# A minibinder meets RsfS, one side chain at a time

Let's begin with a tryptophan. It sits on a strand of our target, the bacterial ribosomal silencing factor RsfS, where two helices of a 77-residue minibinder come to meet it.

Here is the target: MSNQAKEMAQKIAEWIDEKKGKDIDVLNIENLSTIADYFVLASGTSTTQVQAIADHIEEKAEKFEEFSLLRKEGYREGRWILLDFNEVIVHVFHEEERDFYKLERLWQDAKNINLKRD

And here is the starting binder: MAEITQEDLQELANKLIAKLEEAKAQGKELSMSDMREAASEVVAEILDRIDGPSEEEELKAGLYAEAVIVDWKRSQQ

Folding the sequences together gives this model.
């Protein structure tokens, strides 16, 4: 069985990497909450880069039918942008905001799928 | 008690939703930063009752709080 949400999360992670997003984490949250299957986390070094990352994700996602953007929040401030694709939730943070919740360290609980660079 | 229980997570969700609903009822426009601050406060309250929570349990609580925010946002028209 293919895991569509997993494939969606992996594509999003690749698109974030194309815009030089940092600290990219793909987290399987099925065991923690029923609201979604995956969180994808990333950071930018400026509000402009955070917005650019979000824009890129949205543009690339438009080319695929399985990506339906239900909600976009926080874009104007560019400090925490949430993109809700239903089974996959994307969080793009300004790097100064990322450590506030320590979300980047939850990979062991969420069974994440890291995009590792060799 | 070193682990977050399901009762702890339910209390986290209830408290966070109550904070968001109270702000909404007062006519406040909640930014993402406002919602994160509310989540941080509730997470801190829950974690203070756990004797020596691991870094893993701290991050689990935070991630769960984010899921609660997403769910709440979905419930708003």
């Amino acid at each position: 069985m293919s895991n569509q949400a997993k494939e969606m999360a992996q594509k999003i992670a690749e698109w974030i990497d194309e815009k030089k997003g940092k600290d990219i984490d793909v987290l399987n949250i099925e065991n923690l909450s029923t609201i979604a299957d995956y969180f994808v986390l990333a950071s930018g070094t400026s509000t402009t880069q955070v917005q650019a990352i979000a824009d890129h994700i949205e543009e690339k996602a438009e080319k695929f039918e399985e990506f339906s953007l239900l909600r976009k929040e926080g874009y104007r401030e560019g400090r925490w942008i949430l993109l809700d694709f239903n089974e996959v939730i994307v969080h793009v943070f300004h790097e100064e905001e990322r450590d506030f919740y320590k979300l980047e360290r939850l990979w062991q609980d969420a069974k994440n799928i890291n995009l590792k660079r060799d | 008690m070193a682990e977050i229980t399901q009762e702890d997570l339910q209390e986290l969700a209830n408290k966070l939703i109550a904070k968001l609903e109270e702000a909404k009822a007062q006519g406040k426009e909640l930014s993402m930063s406002d919602m994160r601050e509310a989540a941080s406060e509730v997470v801190a309250e829950i974690l203070d009752r756990i004797d020596g929570p691991s870094e893993e349990e701290e991050l689990k609580a935070g991630l769960y709080a984010e899921a609660v925010i997403v769910d709440w946002k979905r419930s708003q028209q």

All the structures and binding outcomes we discuss are computed, and none has been measured.

That tryptophan is target Trp80. The binder's second helix lies against it, while the third also reaches target loop residues Leu32 and Ile35. We compare each variant with the best design so far, which we call the baseline.

## 1. Arg36Tyr and Glu56Ile

Binder Arg36, on helix 2, touches target Trp80, Phe100 and Tyr101 and forms a salt bridge with Glu97. Binder Glu56, on helix 3, has no consistent partner. Mutating them to tyrosine and isoleucine is predicted to be deleterious. No reliable binding arrangement emerges, and we cannot tell which mutation is responsible.

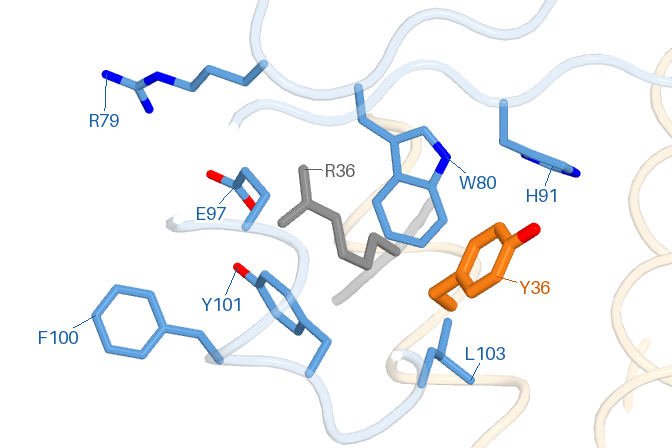
Arg36Tyr, with the old side chain gray, the new one orange, and target residues including Trp80, Glu97 and Tyr101 blue. Only one of the repeated predictions is pictured each time, with dashes for its possible hydrogen bonds; the text goes by what most predictions agree on, which may be fewer bonds.

## 2. Lys73Leu

Near the end of helix 3, binder Lys73 makes a salt bridge with target Glu73 and a backbone hydrogen bond to target Arg71. Leucine here is predicted to be beneficial, and it joins the baseline. The salt bridge goes, but the hydrogen bond and the contact with target Glu73 remain. Perhaps a compact nonpolar side chain is worth more here than a flexible charge pair.

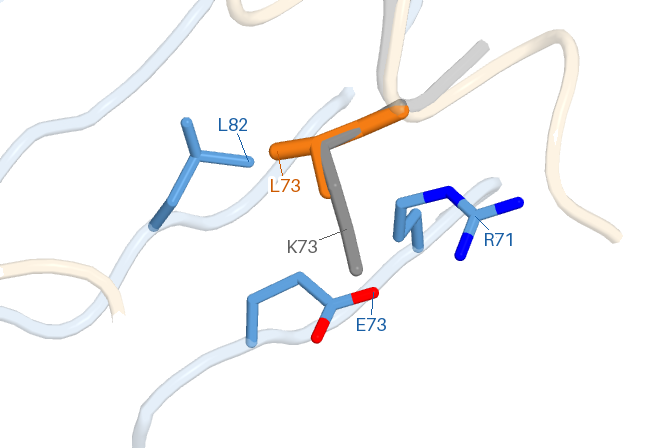
Lys73Leu beside target Arg71, Glu73 and Leu82.

## 3. Tyr64Phe

Now we remove the hydroxyl from binder Tyr64, which leans from helix 3 onto target Leu32. The prediction is neutral, so the baseline stays. Phenylalanine keeps that contact, suggesting the ring is enough. Elsewhere, binder Leu59 gains target Leu115, and binder Glu55 loses its salt bridge to target Arg105.

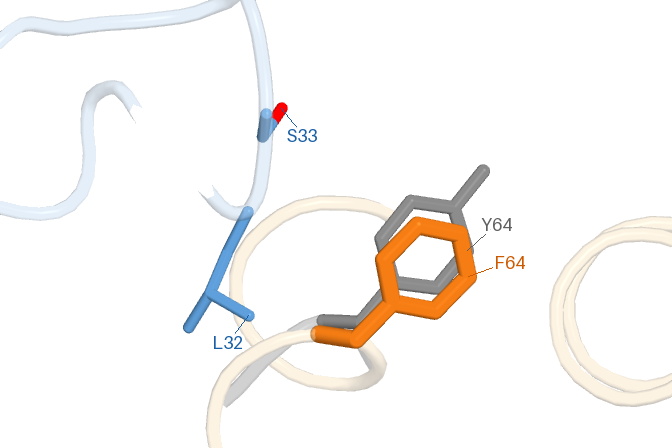
Tyr64Phe with target Leu32 and Ser33.

## 4. Ala67Gly

Binder Ala67, on helix 3, rests its methyl group against target Ile35. Trimming it to glycine is predicted to be deleterious. Glycine only grazes target Ile35 and Phe39, so lost packing is a likely cause, along with glycine's tendency to loosen helices.

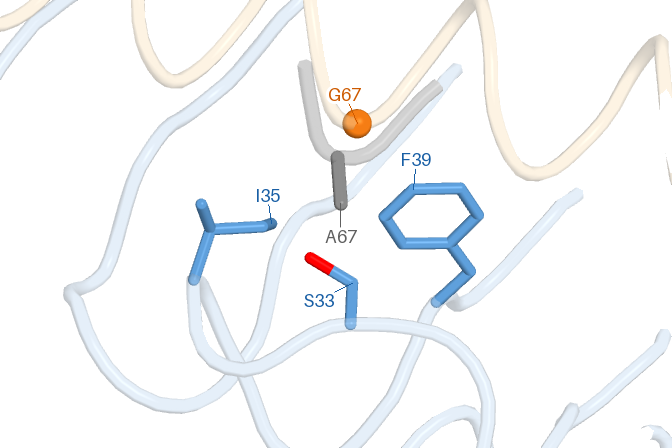
Ala67Gly near target Ser33, Ile35 and Phe39.

## 5. Arg36Glu and Asp71Ser

In the current baseline, binder Arg36 touches target Trp80 and Tyr101, while binder Asp71, on helix 3, touches target Ile35. Together, the mutations are predicted to be deleterious. The binder settles differently: its Glu36 finds no lasting partner, and its Ser71 hydrogen-bonds to the backbone of target Leu106. A short acid may suit those aromatic rings poorly, but either mutation could be responsible.

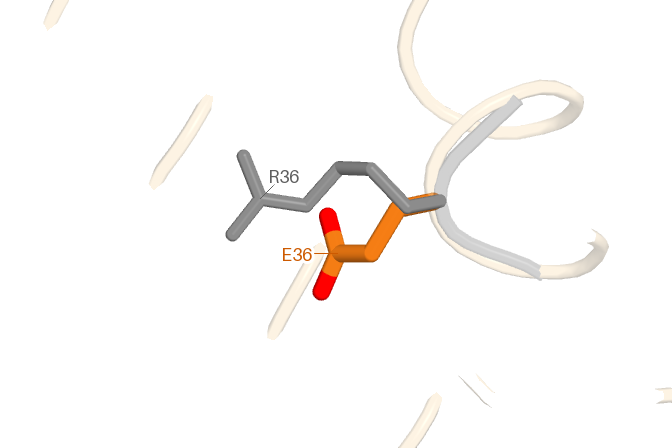
Arg36Glu, with the old binder overlaid on the new pose and no target residue near enough to draw.

## 6. Arg74Met

Binder Arg74, late in helix 3, hydrogen-bonds to the backbone of target Ile35 and Asn86 and forms a salt bridge with target Asp84. Methionine is predicted to be strongly deleterious, leaving the binder's placement uncertain. It offers neither the charge nor the hydrogen-bond donors, so we have probably removed an anchor.

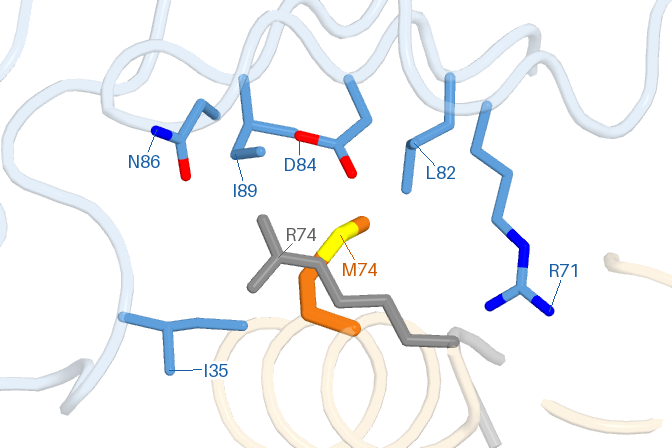
Arg74Met with target Ile35, Asp84 and Asn86.

## 7. Arg36Phe and Leu59Ile

We return to binder Arg36, against target Trp80 and Tyr101, and also mutate binder Leu59, which reaches from helix 3 to target Leu106, Trp107 and Ala110. The pair is predicted to be neutral and is not kept. The phenylalanine meets target Trp80, Leu103 and Trp107, and the isoleucine meets target Asp109 and Ala110, while other contacts come and go. Apparently position 36 can do without a positive charge, perhaps because aromatic packing compensates.

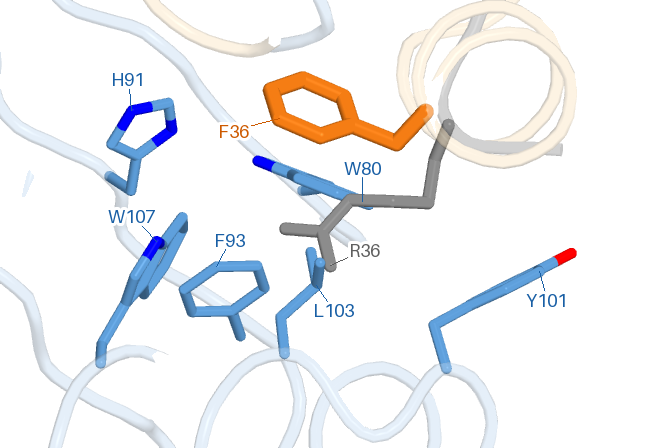
Arg36Phe among target Trp80, Tyr101, Leu103 and Trp107.

## 8. Ala67Gln and Val70Leu

Binder Ala67 and Val70 sit a helical turn apart, both against target Ile35, with the valine also touching target Ile89. For this pair, the predicted effect is strongly deleterious. The complex can no longer be modelled with confidence. Crowding is plausible, though we cannot assign it to one position.

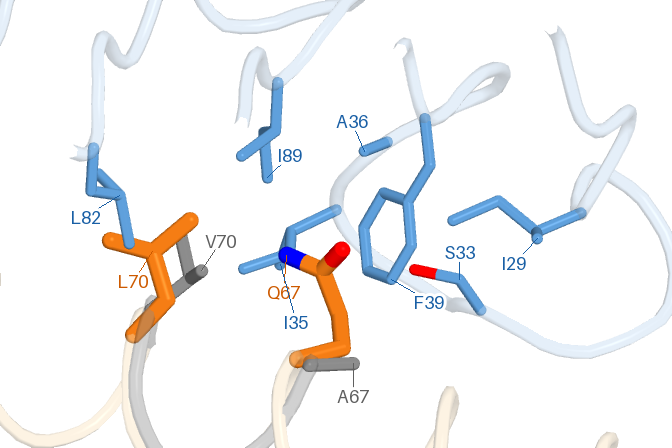
Ala67Gln and Val70Leu with target Ile35, Phe39 and Ile89.

## 9. Met32Val and Tyr64Phe

Binder Met32, on helix 2, lies across target Glu73, Trp80 and Leu82, and binder Tyr64 touches target Leu32. This variant is predicted to be deleterious. Phenylalanine holds its contact, but valine loses target Leu82, and binder Glu55 loses its salt bridge. Since Tyr64Phe alone is neutral and breaks the same bridge, suspicion falls on valine's shorter reach.

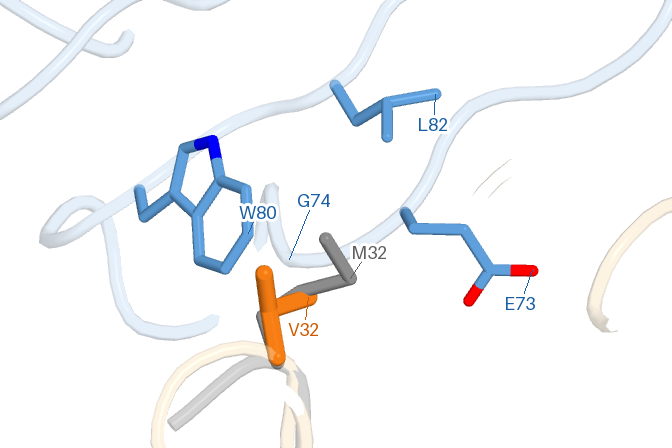
Met32Val facing target Glu73, Trp80 and Leu82.

## 10. Met32Gln and Ala67Ile

What if binder Met32, against target Glu73, Trp80 and Leu82, becomes glutamine, while binder Ala67, against target Ile35, becomes isoleucine? The result is predicted to be strongly deleterious, with no dependable pose. Added polarity at 32, added bulk at 67, or both could explain it.

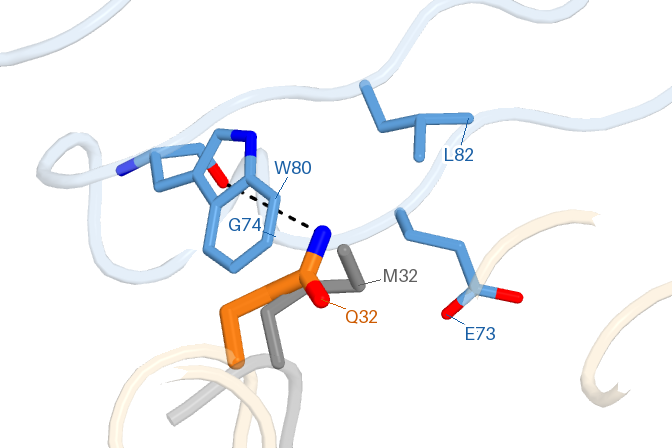
Met32Gln with target Glu73, Gly74, Trp80 and Leu82.

## 11. Ala67Asn

This time binder Ala67, the neighbor of target Ile35, changes alone. Asparagine is predicted to be strongly deleterious. We get no trustworthy contacts to inspect, but a larger, polar amide probably fits badly in this close, nonpolar space.

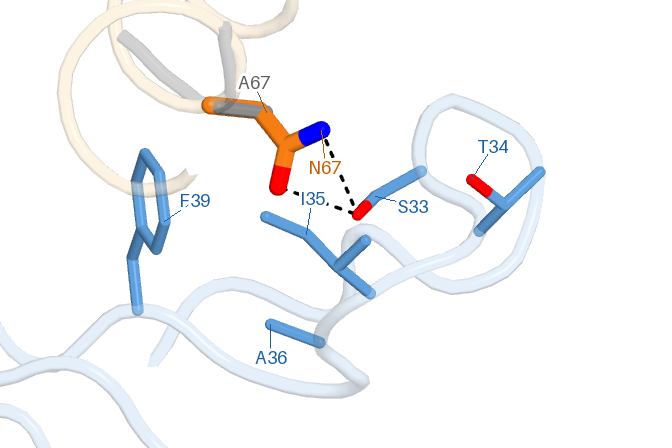
Ala67Asn near target Ser33, Ile35 and Phe39.

## 12. Leu59Ile

Next we isolate the mutation at binder Leu59, which touches target Leu106, Trp107 and Ala110. Its predicted effect is neutral, and we keep leucine. Isoleucine retains only target Leu106, which suggests the other contacts contribute little.

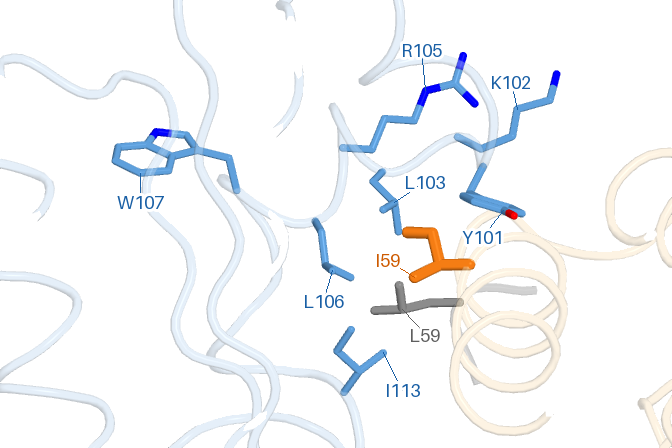
Leu59Ile with target Tyr101, Leu106 and Trp107.

## 13. Ala67Thr

Back at target Ile35, we replace binder Ala67 with threonine. This is predicted to be neutral, so alanine stays. Threonine touches target Ser33 and Phe39 as well as Ile35. There seems to be room for a modest enlargement, though no reward for it.

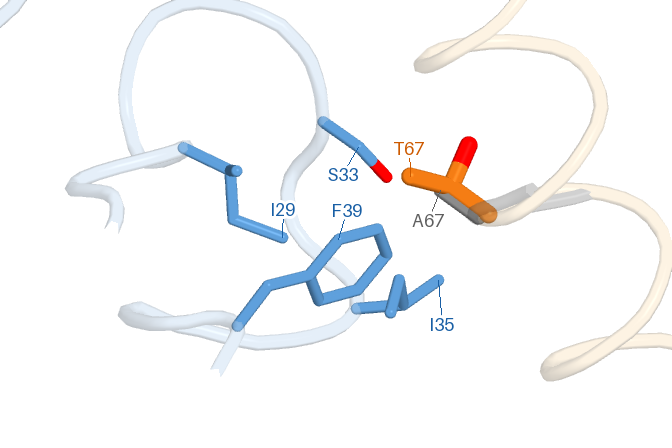
Ala67Thr beside target Ile29, Ser33, Ile35 and Phe39.

## 14. Ser40Val

Binder Ser40, on helix 2, just brushes target Tyr101. Valine is predicted to be beneficial, giving us a new baseline. The pose shifts, and binder Val40 and Val43 both meet target Leu103. Binder Glu58 moves against target Glu104, while binder Glu55 leaves target Arg105 and Asp109. The gain likely comes from covering the nonpolar leucine.

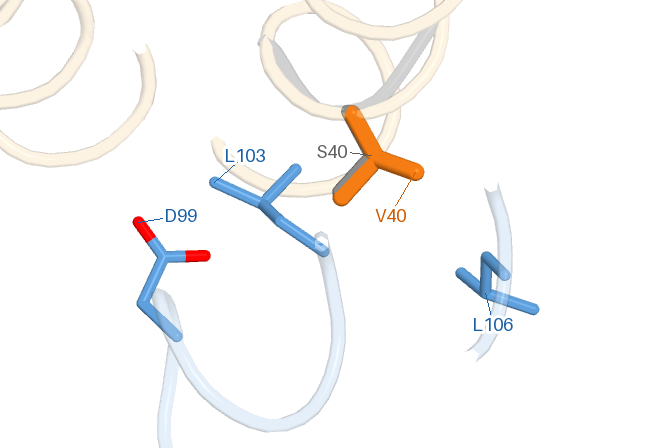
Ser40Val with target Asp99, Leu103 and Leu106, the old binder overlaid on the new pose.

## 15. Leu47Ile and Ala67Leu

Binder Leu47, on helix 2, touches target Trp107, and binder Ala67 still rests on target Ile35. These mutations are predicted to be strongly deleterious. The leucine at 67 reaches target Ile29, Leu32, Ser33, Ile35 and Phe39, but the binder shifts: its Ile47 has no stable contact, and its Val43 loses target Leu103. Bulk at 67 may be levering it out of place, although Leu47Ile could contribute.

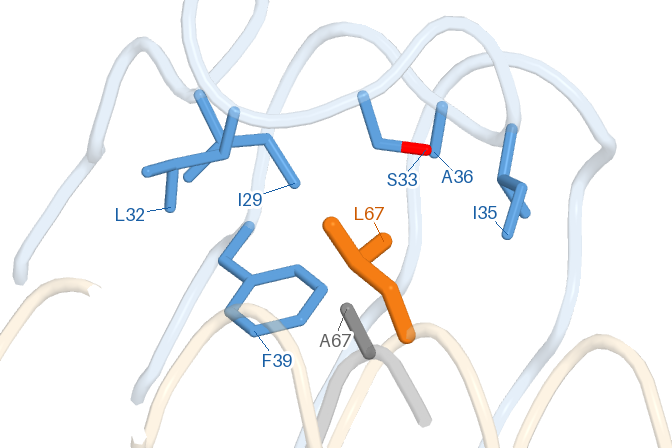
Ala67Leu among target Ile29, Leu32, Ile35 and Phe39.

## 16. Glu58Phe and Glu66Met

Consider two acids on helix 3. Binder Glu58 sits against the like charge of target Glu104, and binder Glu66 touches target Phe39, Trp80 and His91. Replacing both is predicted to be strongly beneficial, and we keep them. The phenylalanine finds target Leu103 and Trp107. The methionine retains its predecessor's partners and adds target Phe93, Phe100 and Tyr101. Plausibly, we have eased a repulsion and given an aromatic pocket a nonpolar occupant, but we cannot divide the credit.

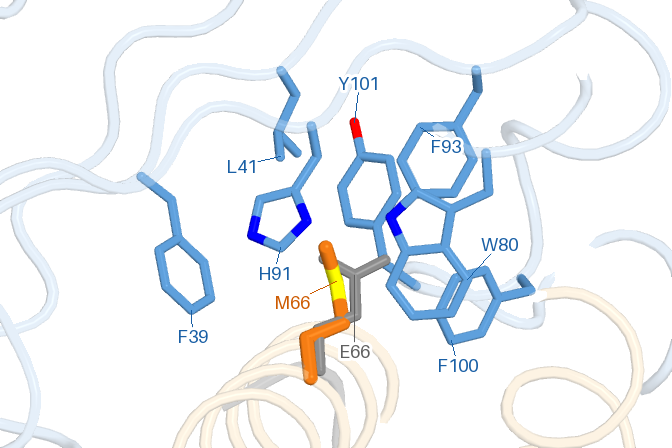
Glu66Met among target Phe39, Trp80, His91, Phe93, Phe100 and Tyr101.

## What RsfS asks of a binder

Our best design carries Ser40Val, Glu58Phe, Glu66Met and Lys73Leu. It is predicted to be far better than the start, with a confidently modelled interface.

Its sequence is: MAEITQEDLQELANKLIAKLEEAKAQGKELSMSDMREAAVEVVAEILDRIDGPSEEEFLKAGLYAMAVIVDWLRSQQ

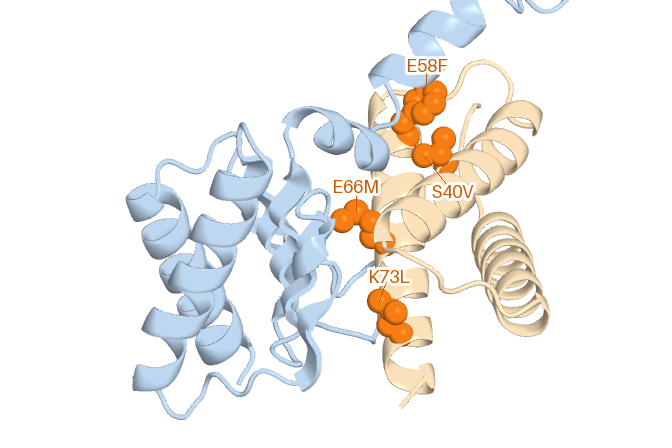
The final complex, with the target pale blue, the binder pale orange, and side chains that differ from the start as orange spheres.

The predictions favor nonpolar coverage of the target's aromatic pocket and the surface beside it: methionine at binder position 66 near target Trp80, together with phenylalanine at 58 and valine at 40 around target Leu103. They also favor leucine at binder position 73, and probably methionine's reach at 32. One polar anchor stands out, binder Arg74, which engages target Asp84 and nearby backbone.

Binder position 67 does best with alanine or threonine, while 59 and 64 accept conservative mutations. Binder position 36 accepts arginine or phenylalanine; tyrosine and glutamate fare worse, though each appears only with a second mutation.

Finally, the predictions argue against giving up binder Arg74, against keeping both acids at 58 and 66, and against glycine, asparagine and probably anything bulkier where binder position 67 meets target Ile35.